Interviewer: What is the target?

Designer: An AAA-like domain-containing protein from Nostoc sp., possibly just one domain of it. The site is mostly helical, mixing hydrophobic side chains with lysines and arginines.

Interviewer: The target sequence is: MRSHFLNITKAIALIHQPNKKDLAQRHQLNWSDIEVEKLTGLVGGHPFLVRLALYQIARQEINLAEFLQTAATAEGIYSKHLQRLESILQQQPELWDAMQEVASSNSPVHLPNVIRFKLYSLGLVKLQGDEVTPRCELYRQYFRSH

The starting 65-residue minibinder is: QKFKLSSEFTEFLIERIIETALEIKEAYKEIKKAKNEKEREKKIELFEEYSYEYARSLKLYKKSQ

Backbone model:
């Protein structure tokens, strides 16, 4: 029955107005708590990252294992997104350096206010007082190694 | 309750708002012109990505005013 497959794919289809019925009818995901934890462990609650992953997996363009293995690489589905953010950071070397420090640290990093707010506005970090951590593991993995 | 943010951060937000707004408009035009479903899906991804950043930047800008 389609109802036991619906929760995530139907939510995505409802958000994508032009193709809502087609997406809901084409692909449905039946994930256990383990698969959900793997996805959220990488992308957290980032709305765009979650929606893109679920959409691509539901359409069978990539499976969950391939997604997890390649997400933080130039070969993954996020490569354009990550390169765009990288380009913005590289325009201001202090932003680039700060993000690499944040991604490389195992604990929250103190940053000057302007730098902290710029990274936060780009959706790259979470605020913890005047300290920051990466918003999600995807960004930690990417910016630590690139 | 408002903080007056630095002019440097405010200028950064304005630049991001303008850039993302222009990219959203371009992506929307490209969605309408797309020749096939694969091309349309690529432009929908861009539209969604820039819309997310635009909304986030705009929210923060409004808080700063």

How sure are the results?

Designer: All structures and outcomes here are model predictions, plausible but untested.

Interviewer: Each step alters the best design so far, and substitutions name binder residues. If we make S6→A/F9→L/R16→E/E37→A, do we lose affinity?

Designer: Yes, predicted affinity falls sharply, and no reliable pose emerges. Binder F9 originally rests against target F117, K118 and S121. Leucine may fill that space poorly, though the other substitutions could contribute.

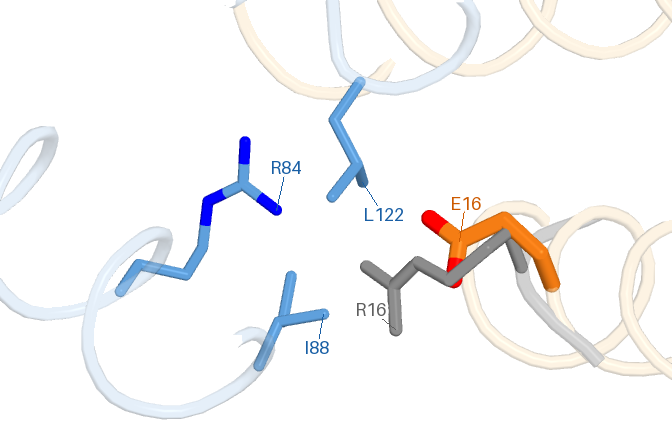
R16→E overlaid on the earlier pose near target R84, I88 and L122, with old side chains gray, new ones orange and target residues blue. Dashes in these pictures mark polar contacts in a single prediction; the description keeps to bonds found in a majority of the models.

Interviewer: Explain briefly how E37→Y/E48→R changes binding.

Designer: It severely erodes predicted binding, leaving the placement uncertain. Binder E48 normally hydrogen-bonds to target H16 and lies against target F48. A longer, positive arginine may not suit that spot.

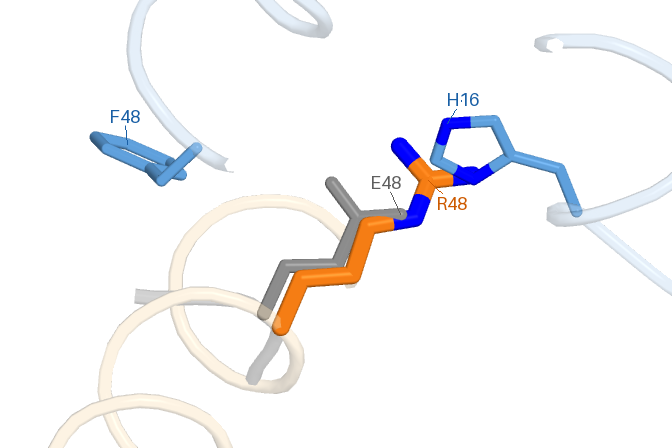
E48→R overlaid on the earlier pose, with target H16 and F48.

Interviewer: Help me understand how S6→V/E8→D/E41→V/E53→V affects recognition.

Designer: Predicted recognition suffers badly, and the binder docks differently. Its salt bridges from E8, E41 and E53 to target K118, R59 and R84 vanish. Binder V53 settles against target F117, Y120 and S121, apparently a poor exchange.

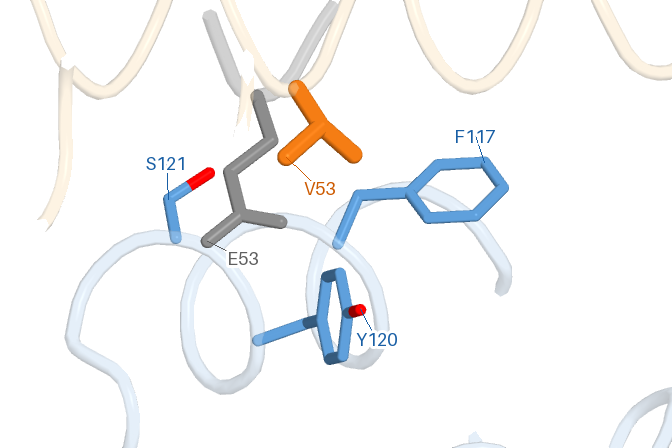
E53→V, with the old binder overlaid on the new pose, beside target F117, Y120 and S121.

Interviewer: What verdict would you give E45→V/E49→H/Y52→W/R56→M?

Designer: Unfavourable; predicted binding goes down. The pose shifts, and binder H49 lacks glutamate's salt bridge to target R84. Binder W52 and M56 lose the hydrogen bonds to target R135 and the target backbone, respectively. New salt bridges elsewhere seem not to compensate.

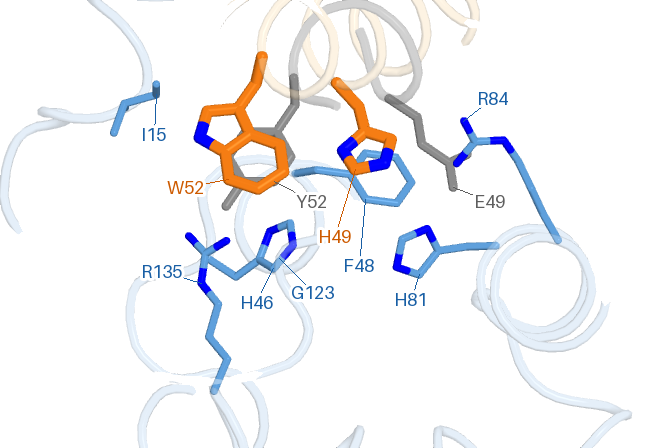
Y52→W/E49→H, with target residues including H81, R84 and R135.

Interviewer: Does E8→A/E49→D/Y52→F/E53→D cost us affinity?

Designer: No, predicted affinity is about the same, so the starting design stays. Both aspartates still pair with target R84, and binder F52 still covers target H46 and P47. The lost salt bridge to target K118 and hydrogen bond to target R135 appear dispensable in this combination.

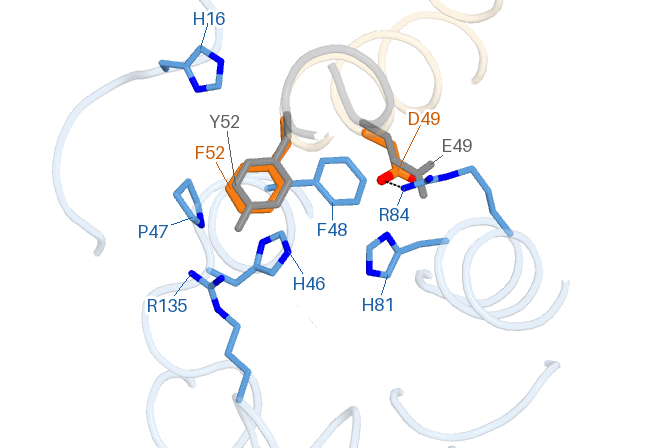
E49→D/Y52→F, with target residues including H46, P47 and R84.

Interviewer: How does F9→I/S57→L change binding?

Designer: It erodes predicted binding. Binder I9 touches target V114 and F117 but leaves K118 and S121, while position 57 still only grazes target S121. A flat ring probably fits better than branched isoleucine.

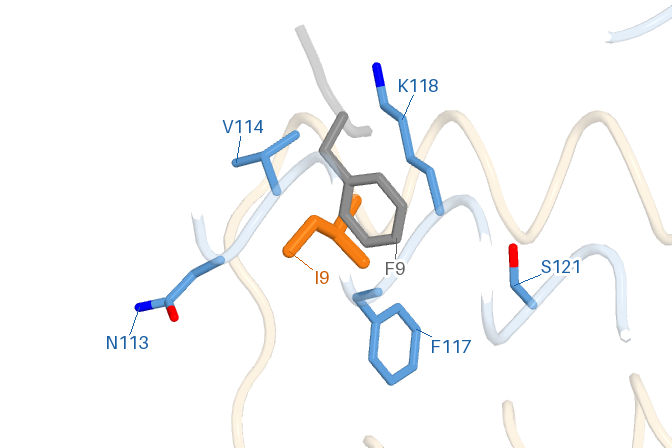
F9→I, with target residues including V114, F117, K118 and S121.

Interviewer: What happens to recognition with E8→W/F12→M/E48→H/R56→H?

Designer: It suffers greatly in the prediction, with no dependable pose. This removes binder F12's ring from target L95, K118 and L122, along with several polar partners, so the cause is unclear.

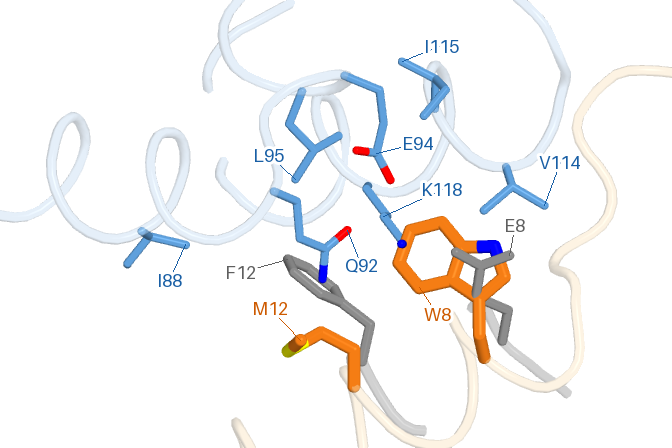
E8→W/F12→M overlaid on the earlier pose, with target residues including L95, V114 and K118.

Interviewer: Your verdict on E45→R/E48→D?

Designer: Very unfavourable; predicted binding plunges and the pose is unresolved. Binder E45 normally contacts target L52 and Q56. Arginine brings positive charge toward an already basic surface, and binder D48 may fall short of target H16.

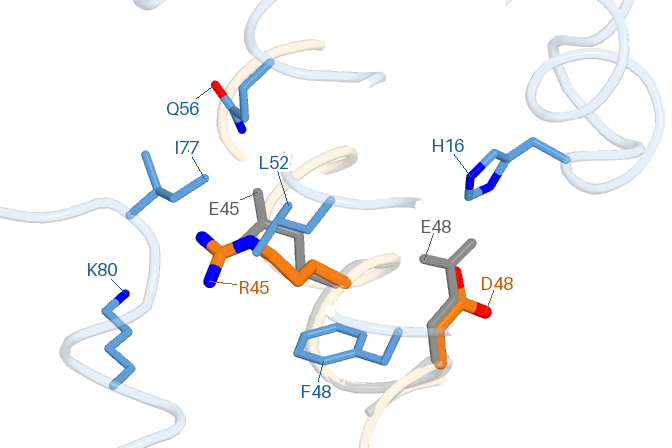
E48→D/E45→R overlaid on the earlier pose, with target residues including H16, F48, L52 and Q56.

Interviewer: If we make S6→W/F12→S, do we lose affinity?

Designer: Yes, predicted affinity collapses, without a trustworthy pose. Small, polar serine probably cannot replace phenylalanine against target L95 and L122. Tryptophan also adds bulk where binder S6 only brushes target V114.

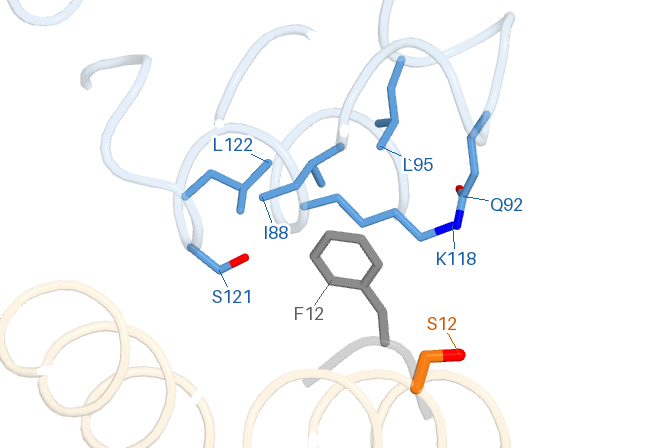
F12→S overlaid on the earlier pose, with target residues including L95, K118 and L122.

Interviewer: Explain what F12→I/L13→A/E45→N/E49→K does to binding.

Designer: It heavily erodes predicted binding, and no clear pose forms. Binder position 12 loses its ring, and lysine at 49 replaces target R84's acidic partner with a like charge. Either could be responsible.

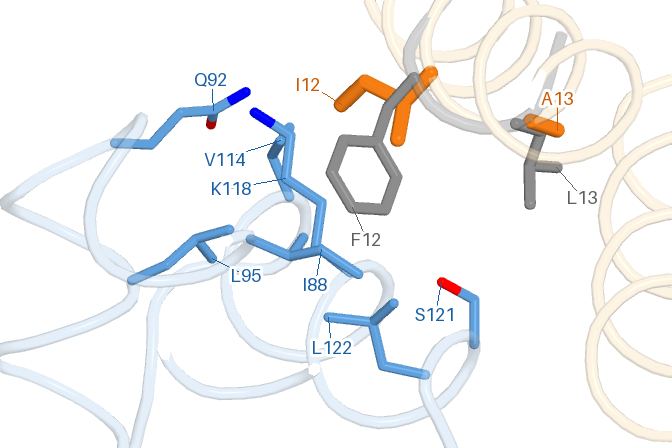
F12→I/L13→A overlaid on the earlier pose, with target residues including L95, S121 and L122.

Interviewer: How is recognition affected by F12→H/R16→I/E45→L/R56→F?

Designer: Predicted recognition is far poorer, with no convincing placement. Histidine is more polar than binder F12, and phenylalanine cannot reproduce binder R56's hydrogen bonds to the backbone of target Y120 and S121. Their effects cannot be separated.

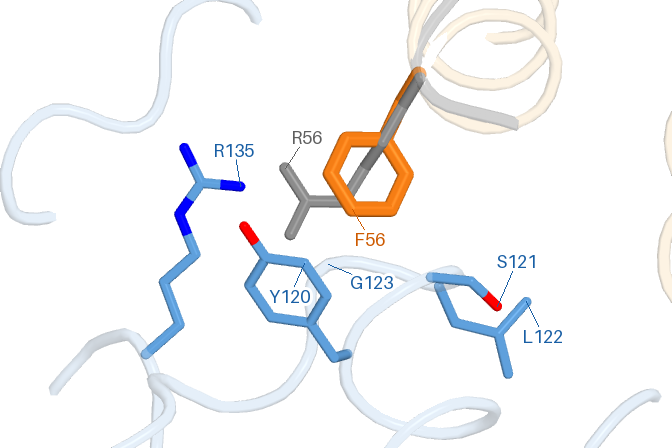
R56→F overlaid on the earlier pose, with target residues including Y120, S121 and R135.

Interviewer: What is the verdict on F3→I/F12→W/R56→N/S57→R?

Designer: Favourable; predicted binding goes up, making this the best design so far. The pose shifts. Binder I3 gains contact with target F117, W12 keeps target K118, and N56 and R57 lie against target S121. Binder E41 now pairs with target R51. Position 56 loses its backbone hydrogen bonds, so those seem optional, but no single substitution can take the credit.

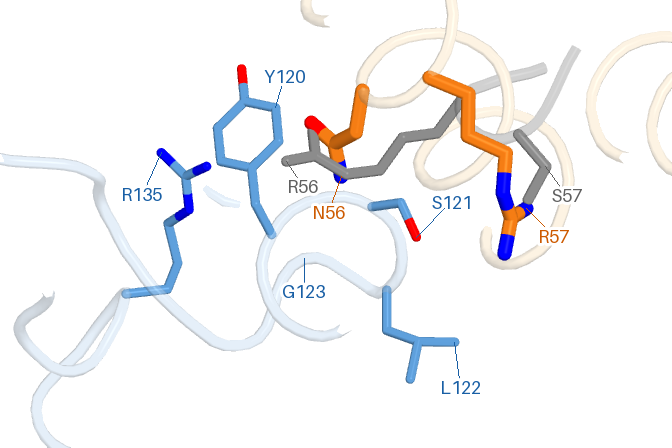
R56→N/S57→R, with target residues including Y120 and S121.

Interviewer: Building on that, do we lose affinity with E41→D/E49→D?

Designer: Yes, predicted affinity drops steeply. Binder D41 hydrogen-bonds to target Y55 but loses the salt bridge to target R51. Binder D49 keeps its links to target H81 and R84 and was tolerated earlier, which points tentatively to the shortening at 41.

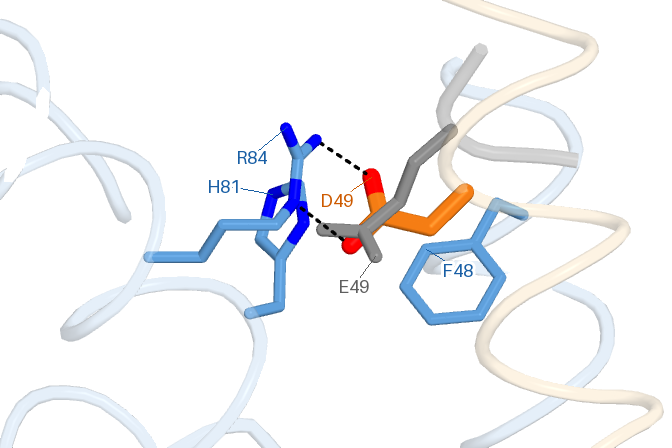
E49→D, with target F48, H81 and R84.

Interviewer: Briefly, how does L5→R/E37→D/E41→L/Y50→F change binding?

Designer: It greatly erodes predicted binding. The pose moves, and none of these positions holds a lasting contact. Packing on target F117 and R84 is lost there, as are the salt bridges from binder E37 and E41 to target R59 and R51.

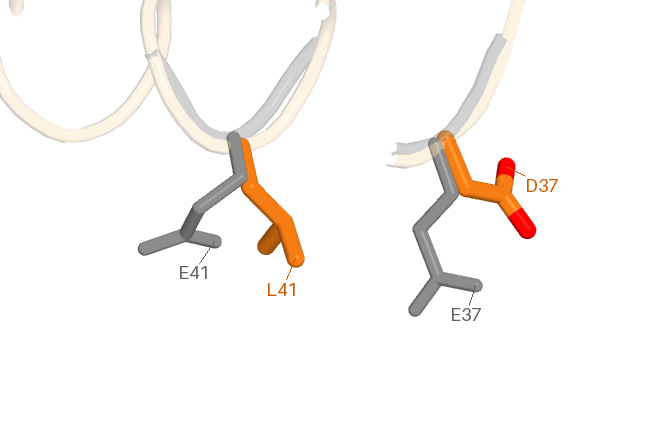
E41→L/E37→D, with the old binder overlaid on the new pose and no target residue close enough to draw.

Interviewer: Help me understand recognition after K4→Y/E45→S/Y52→Q/E53→F.

Designer: Predicted recognition suffers severely, and the pose is undetermined. Glutamine removes binder Y52's ring from target H46 and P47, while phenylalanine removes binder E53's charge beside target R84. Both plausibly matter.

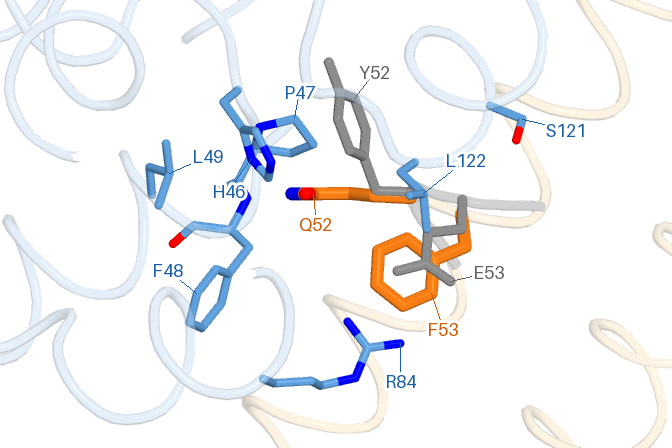
E53→F/Y52→Q overlaid on the earlier pose, with target residues including H46, P47 and R84.

Interviewer: How would you judge K42→D/E45→D?

Designer: Favourable; predicted binding rises, and this becomes the best design so far. Binder K42 only skims target K80, a like charge, whereas D42 forms a salt bridge with it. Binder D45 stays against target F48 and takes over target R51 from binder E41. Better charge matching is the likely reason.

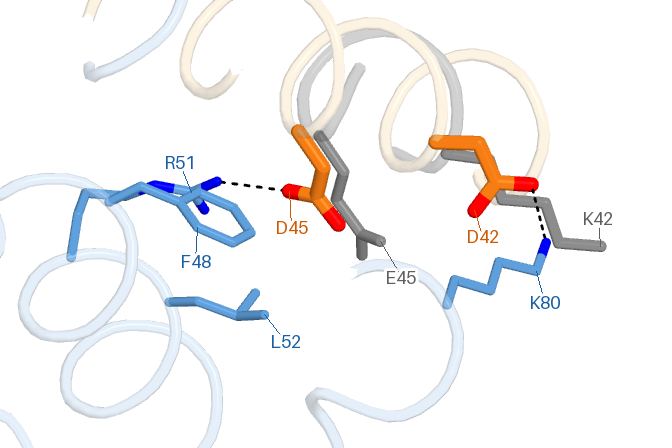
E45→D/K42→D, with target F48, R51, L52 and K80.

Interviewer: If we then make E53→F/K59→E, do we lose affinity?

Designer: Yes, predicted affinity falls a long way. Binder F53 touches target L85 and L122 but gives up the salt bridge to target R84, and binder D45 loses target R51. A new hydrogen bond from binder E59 to target Y120 apparently cannot offset this.

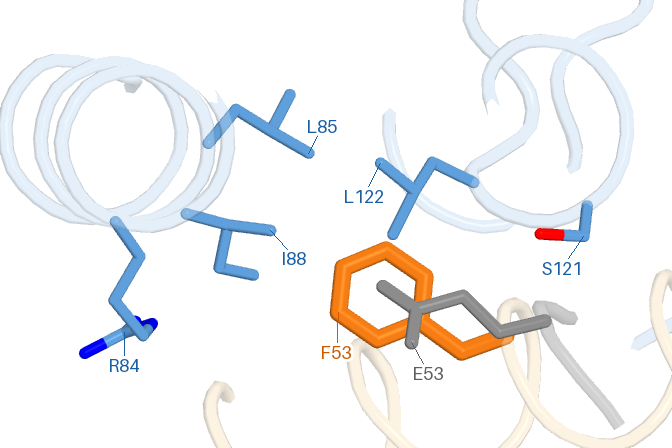
E53→F, with target residues including R84, L85 and L122.

Interviewer: Which design is best overall?

Designer: The one combining F3→I/F12→W/R56→N/S57→R with K42→D/E45→D, predicted to bind far better than the start, with a confidently modelled interface. Its sequence is: QKIKLSSEFTEWLIERIIETALEIKEAYKEIKKAKNEKEREDKIDLFEEYSYEYANRLKLYKKSQ

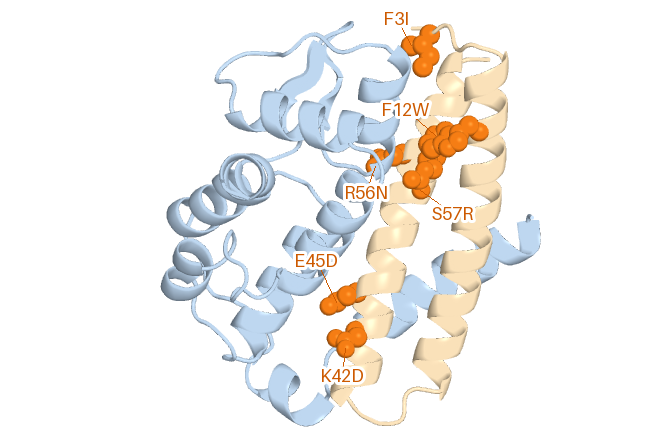
The final complex, with the target pale blue, the binder pale orange and side chains differing from the start as orange spheres.

Interviewer: So what does this target want from a binder?

Designer: The predictions favour acids along the binder's second helix: E41 for target Y55 and R59, D42 for target K80, D45 and E48 for target R51, and E49 and E53 for target R84. They also favour hydrophobic binder I3, L5, F9 and L60 around target F117, a large aromatic at binder 12 against target K118, and a ring at binder 52 over target H46 and P47.

They argue against shrinking binder 9 or 12, shortening E41, placing positive charge at 45, 48 or 49, or trading the acid at 53 for a hydrophobic side chain. Since substitutions always came in groups, each preference remains an inference.